# Nanobody replacements against lumazine synthase

The target is 6,7-dimethyl-8-ribityllumazine synthase.

Target sequence: MSTADAPEAEVPDVPGPAPRILLIRAPYYRQIVDGMTDAAVLLLGRANATVETVDVAGAFELPQALAIALRGRTRYDGYVALGCVVRGETDHYDFICDSAMNGLMQVAIDYAAPLGTALLTVDTLAQAEARSAETGSNKGAEAASACLRQIALARRLGAA

Starting nanobody, numbered sequentially along the chain: QVQLQESGGGLVQAGGSLRLSCAASEHTHTILTMGWFRQAPGKEREFVAAIRWYDGSTYYADSVKGRFTISRDNAKRTQYLQMSSLKPEDTAVYYCAARKSTILYDSEEEYDYWGQGTQVTVSS

This is the structural model for those sequences.
Amino acid sequence: MSTADAPEAEVPDVPGPAPRILLIRAPYYRQIVDGMTDAAVLLLGRANATVETVDVAGAFELPQALAIALRGRTRYDGYVALGCVVRGETDHYDFICDSAMNGLMQVAIDYAAPLGTALLTVDTLAQAEARSAETGSNKGAEAASACLRQIALARRLGAA
Amino acid sequence: QVQLQESGGGLVQAGGSLRLSCAASEHTHTILTMGWFRQAPGKEREFVAAIRWYDGSTYYADSVKGRFTISRDNAKRTQYLQMSSLKPEDTAVYYCAARKSTILYDSEEEYDYWGQGTQVTVSS
């Protein structure tokens, strides 16, 4: 896959019933995560998906929250995880980023859970702002699109 | 902490109009649906209308369709209920409510935040 900048996120075609999505947020950098939230909710709405949100304290809690949600009573078709970690503003940047990203992957694999992620791991706040703006490439929209593609895959293969 | 504040209630004659407003104490991008419920004396609280924040989609109780219009102002983060052709049976305390979900439900137990209520009295 090319590393060139992705085009504007497309709204995937998802067969079957309207997807129910849980949007899990680590809104420590509130404006950044809000920008990703707005774009994700808009894209999911265009796909006729419904969205519910839950907030956790930080990026480290994202995989734990995903696991809690997957063991809960509410059945969601897919999950979107949003967060932001800035290197110069946290004492444990590498640990938090590695733990959150690896944790999300492992939980999603263990449960075969459709998951889109936008955990921004950046050197500066300006880099995060560029990726969460109303216009341009918004990582929240990309995570929502990825989530919908995984739901579609699960449904086509009879795993959902 | 999210607090919802209603305004615009009052006394009006049958056939008249009122506009209710509801603002949140703080902007939260996780409030995805807002709505109105009402409670007449001695009755249970009942659904009136709801609006999905991001696209403005609406849902109305049958008893108010065609007479009430729910809307929102994104810039002010405020929702409105325009009430027209008011009847004495519309007399109630009107409550603003909000959800952290895009689903437009008419069940009060699905709403996460509630206002204090504003009185609407329609005289015959």

All structures and binding effects here are computed predictions, not measurements.

## Candidate 1: H29E and I103Y

The binder's H29, in CDR1, contacts the target's helical D34 and D38, hydrogen-bonding to the latter. I103, in CDR3, rests against target T50. Replacing both gives a large predicted loss, with no reliable placement on the target. Glutamate may be repelled by the aspartates, but the tyrosine could also contribute.

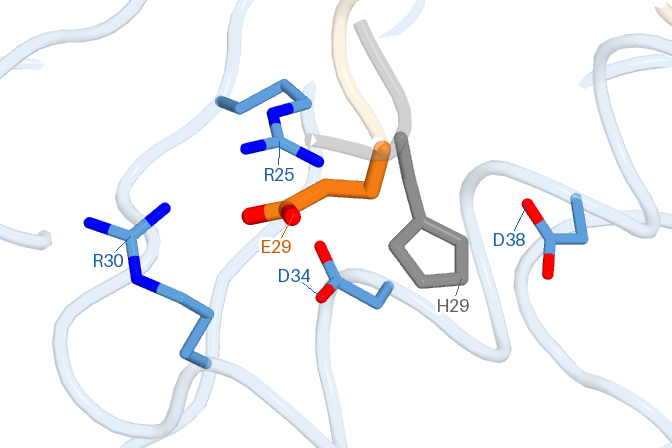
H29E is overlaid on the earlier pose near target D34 and D38, with the old side chain gray, the new one orange and target residues blue. Only one of the repeated predictions is pictured each time, with dashes for its possible hydrogen bonds; the discussion ignores those that don't recur across predictions.

## Candidate 2: S101I

In CDR3, S101 hydrogen-bonds to the backbone of target V51 and touches E52. Isoleucine brings a large predicted loss, and the binding position becomes uncertain. A bulky side chain without a hydroxyl probably suits this polar strand edge poorly.

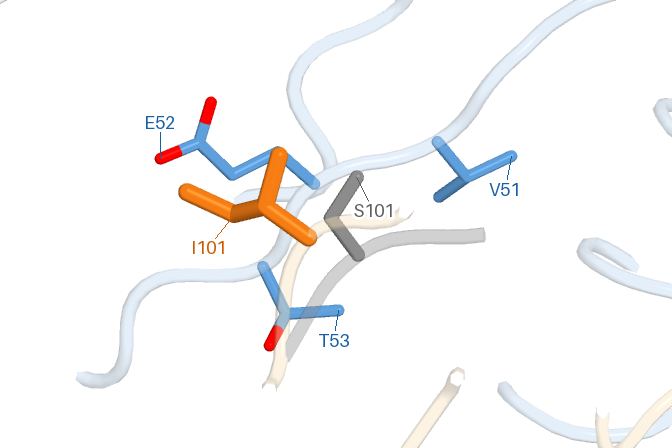
S101I is overlaid on the earlier pose beside target V51, E52 and T53.

## Candidate 3: L32V

The CDR1 residue L32 lies against the target's V41 and V51. Shortening it to valine causes a large predicted loss. No dependable pose emerges, perhaps because valine cannot span this hydrophobic patch between helix and strand.

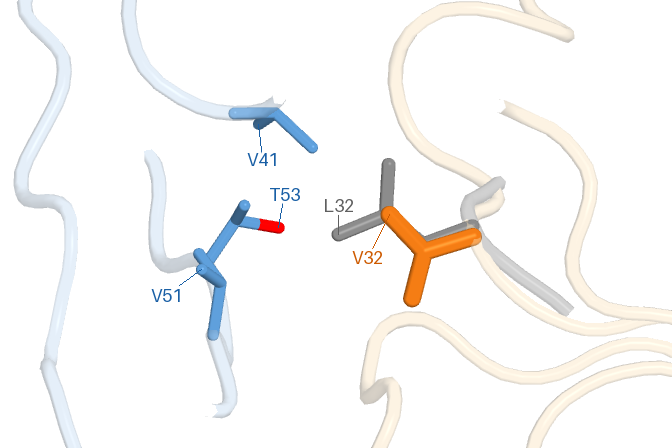
L32V is overlaid on the earlier pose near target V41, V51 and T53.

## Candidate 4: L32A and K100R

Alanine replaces L32 at the target's valine patch, and arginine replaces K100, whose CDR3 backbone pairs with that of target T53. The predicted loss is large, and the complex is poorly defined. Lost hydrophobic contact would fit the L32V result, although arginine's effect cannot be separated.

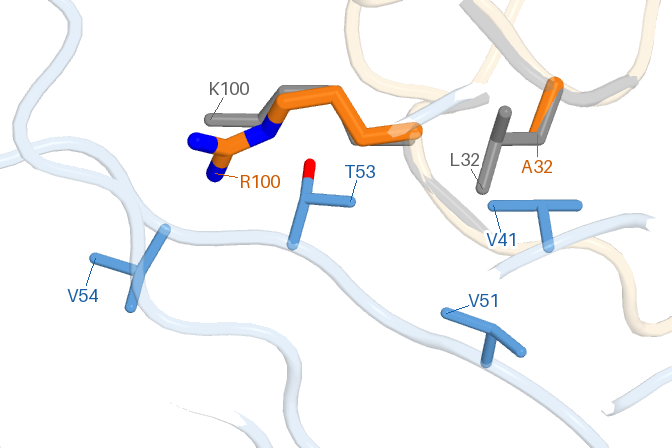
K100R and L32A are overlaid on the earlier pose near target V41, V51, T53 and V54.

## Candidate 5: T102V

T102, in CDR3, sits against target V51, pairs with it backbone to backbone, and also hydrogen-bonds to its backbone through the side chain. Valine produces a large predicted loss and no trustworthy pose. The two amino acids have nearly the same shape, so the missing hydroxyl is the likely cause.

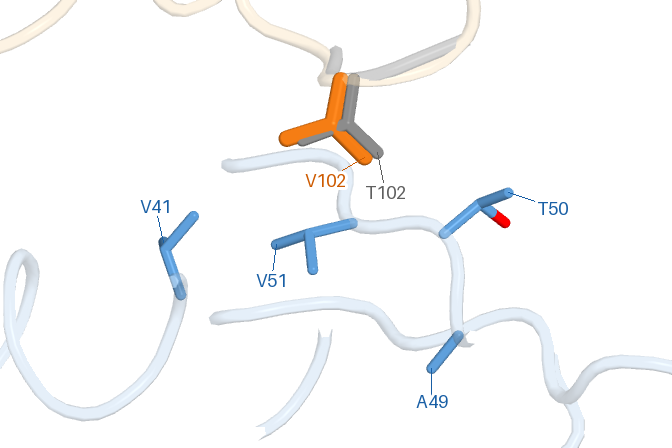
T102V is overlaid on the earlier pose beside target A49, T50 and V51.

## Candidate 6: Y54F and I103R

Y54, in CDR2, covers V41 and G45 on the target helix, while I103 touches target T50. Together the replacements give a large predicted loss. Without a credible pose, it is unclear whether the removed hydroxyl or the long, charged arginine is responsible.

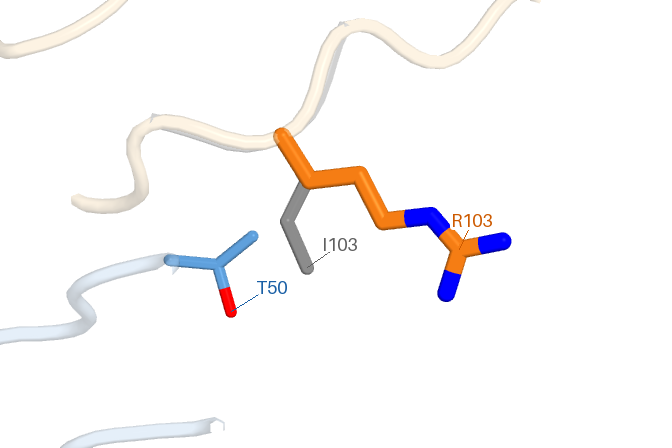
I103R is overlaid on the earlier pose next to target T50.

## Candidate 7: Y54I and S101D

Isoleucine replaces the Y54 ring over target V41 and G45, and aspartate replaces S101 beside target V51 and E52. A large predicted loss follows, again without a reliable placement. Isoleucine may cover the helix less well, or aspartate may be repelled by the target's E52.

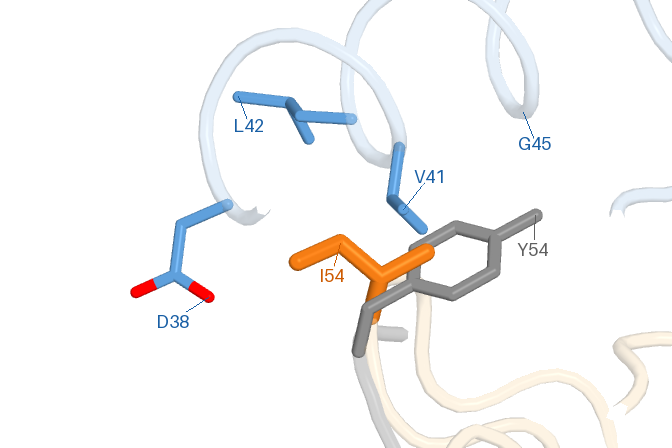
Y54I is shown with target D38, V41, L42 and G45.

## Candidate 8: T30F

The binder's T30, in CDR1, touches the target's strand residues R25 and T53. Phenylalanine yields a predicted gain, making this the best design so far. F30 lies against R25 and forms a backbone hydrogen bond to T53, which the binder's L32 now also reaches. The broad ring probably suits the arginine side chain and helps seat the loop.

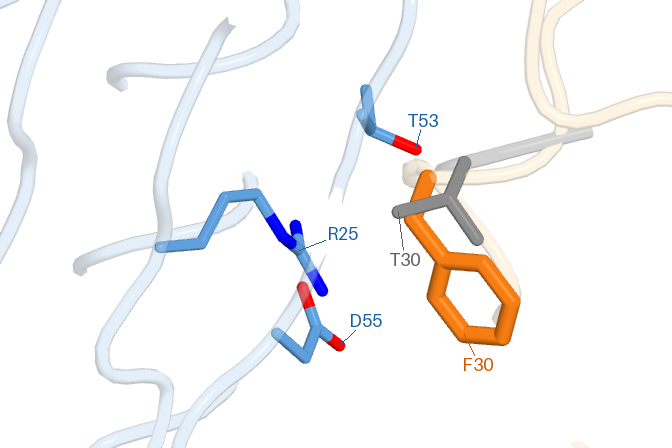
T30F is shown with target R25, T53 and D55.

## Candidate 9: F30L

With T30F carried forward, leucine replaces the ring that contacts target R25. The outcome is a predicted loss. L30 keeps the backbone bond to target T53 but touches D55 instead of R25. The binder's H29 loses its packing against target D38, which forms a salt bridge with binder R77. Hydrophobicity alone seems insufficient to match the ring.

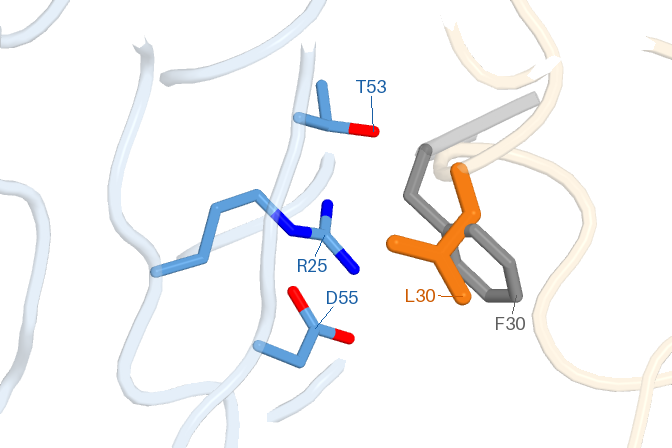
F30L is shown with target R25, T53 and D55.

## Candidate 10: Y54F and T102I

In the best design so far, Y54 contacts target V41, L42 and G45, and T102 is hydrogen-bonded to target V51. Changing both leads to a large predicted loss and an unresolved pose. Isoleucine lacks threonine's hydroxyl, as valine does, which may be enough to explain it.

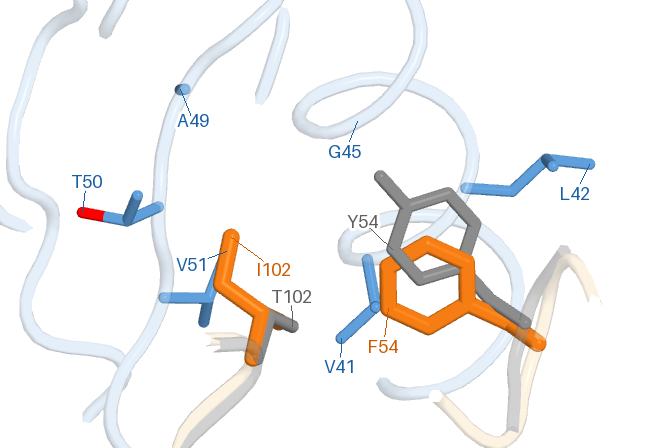
T102I and Y54F are overlaid on the earlier pose near target V41, L42, G45 and V51.

## Candidate 11: T102A

Alanine trims the T102 side chain that touches and bonds to target V51. This is a large predicted loss, with no convincing placement. Since a smaller residue also fares badly, crowding alone is unlikely to explain this position's sensitivity.

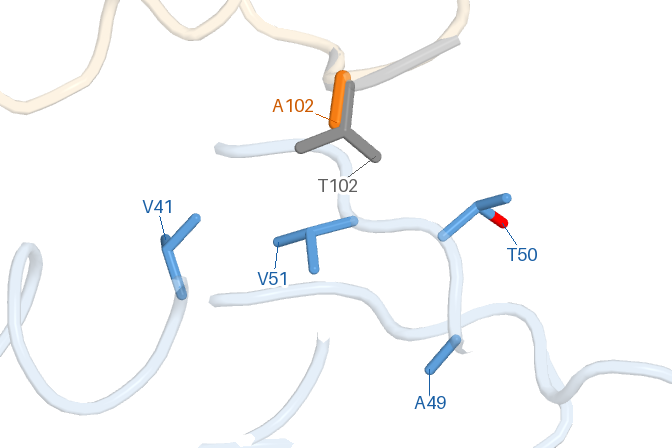
T102A is overlaid on the earlier pose beside target A49, T50 and V51.

## Candidate 12: W53F and K100R

The binder's W53, in CDR2, has no lasting target contact, and K100 pairs with the backbone of target T53. The two replacements bring a predicted gain, and both join T30F in the best design so far. F53 still makes no persistent contact. R100 keeps the backbone pairing, adds packing and hydrogen bonding to T53, and forms a salt bridge with target D55. Arginine's reach plausibly helps, but W53F may contribute indirectly.

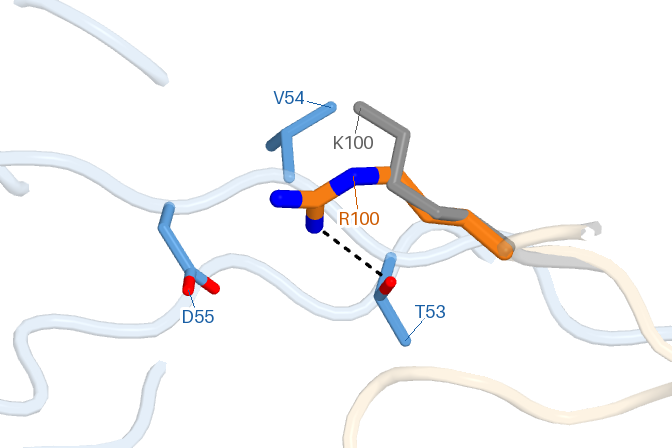
K100R is shown with target T53, V54 and D55.

## Candidate 13: H27E and F30D

In CDR1, H27 leans on the target's R30, and the binder's F30 contacts target R25 and T53. Making both acidic results in a predicted loss. E27 only grazes target R30 and D34. D30 keeps the R25 contact and backbone bond to T53 but sits near the like-charged target D55, and binder R100 loses its D55 salt bridge and side-chain bond to T53. That disruption may outweigh new bonds from binder H29 to target D34 and binder R77 to target D38.

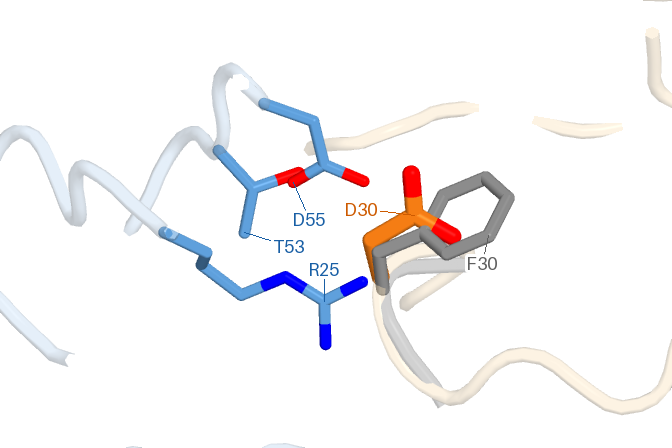
F30D is shown with target R25, T53 and D55.

## Candidate 14: L32V and Y54F

L32 now spans target V41, V51 and T53, and Y54 covers target V41, L42 and G45. Valine and phenylalanine together give a predicted loss. F54 preserves the helix contacts, but V32 reaches only V41, and binder T102 loses its packing against V51. This points to the shortened leucine, though Y54F is not tested alone.

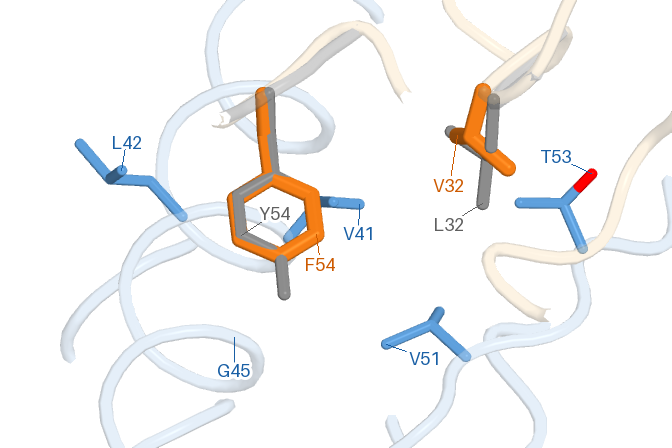
Y54F and L32V are shown with target V41, L42, G45, V51 and T53.

## Candidate 15: T102Y

Tyrosine takes the place of T102, which bonds to the backbone of target V51. The predicted loss is large, and no pose can be assigned reliably. Tyrosine has a hydroxyl, but probably holds it too far out to make threonine's bond.

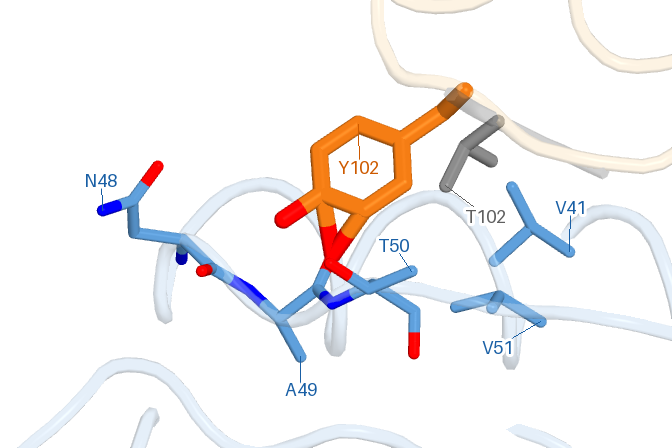
T102Y is overlaid on the earlier pose near target N48, A49, T50 and V51.

## Candidate 16: H27D

Aspartate replaces the H27 ring that rests against the target's R30. A large predicted loss results. D27 gives up that contact and lies near target D34, where charge repulsion is likely. The salt bridge between binder R77 and target D38 reappears without making up for it.

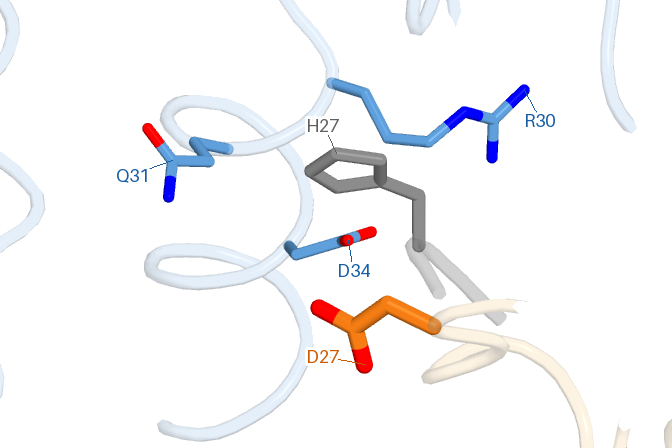
H27D is shown with target R30, Q31 and D34.

## Candidate 17: R100P and I103L

R100 engages target T53 and D55, while I103 touches target T50. Proline and leucine produce a predicted loss. L103 retains the T50 contact, and P100 keeps only the backbone pairing with T53. Losing arginine's side-chain interactions is the likelier cause, although neither replacement is isolated.

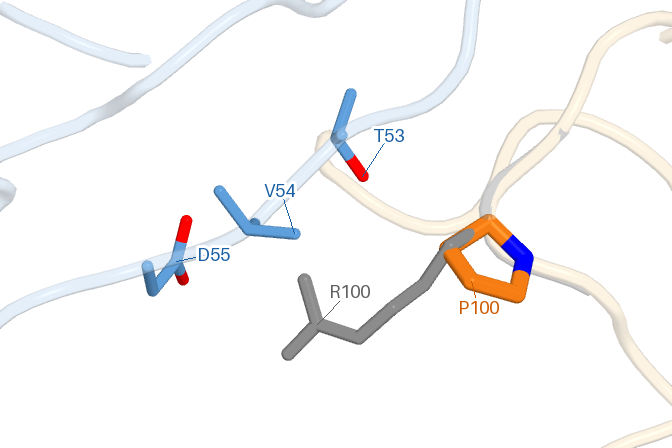
R100P is shown with target T53, V54 and D55.

## The final design

Candidate 12 is the best overall, carrying T30F, W53F and K100R. It shows a large predicted gain over the start, and its modelled interface is moderately confident.

Final sequence: QVQLQESGGGLVQAGGSLRLSCAASEHTHFILTMGWFRQAPGKEREFVAAIRFYDGSTYYADSVKGRFTISRDNAKRTQYLQMSSLKPEDTAVYYCAARRSTILYDSEEEYDYWGQGTQVTVSS

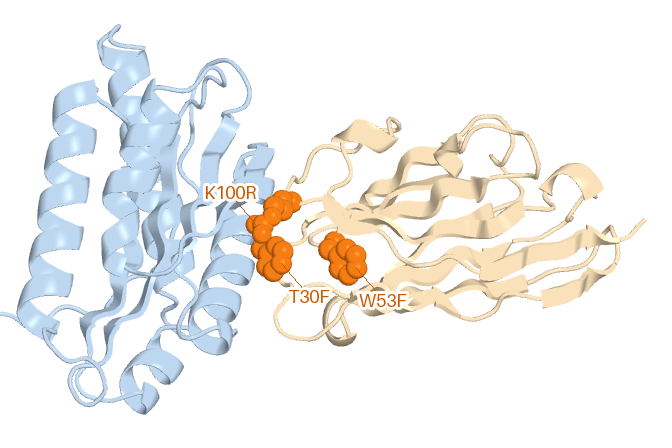
The final complex has the target in pale blue, the binder in pale orange and the changed side chains as orange spheres.

## What this target wants from a binder

The predictions favor CDR3 backbone pairing with the target strand at V51 and T53. Binder position 102 prefers threonine, apparently for its well-placed hydroxyl: valine, alanine and tyrosine each bring large predicted losses. Serine is favored at 101, and arginine at 100, where it reaches target D55, though that gain comes together with W53F. Isoleucine at 103 keeps contact with target T50, with no alternative tested alone.

The predictions also favor phenylalanine at binder position 30 against target R25, and leucine at 32 spanning target V41, V51 and T53. An aromatic ring at binder position 54 covers the target helix at V41, L42 and G45, with tyrosine the best supported. Histidines at binder positions 27 and 29 suit the target's charged R30, D34 and D38.

The models disfavor shortening the binder's L32, removing its short hydroxyl side chains in CDR3, and placing acidic residues near the target's D34, D38, E52 or D55. Of the acidic replacements, only H27D is tested on its own.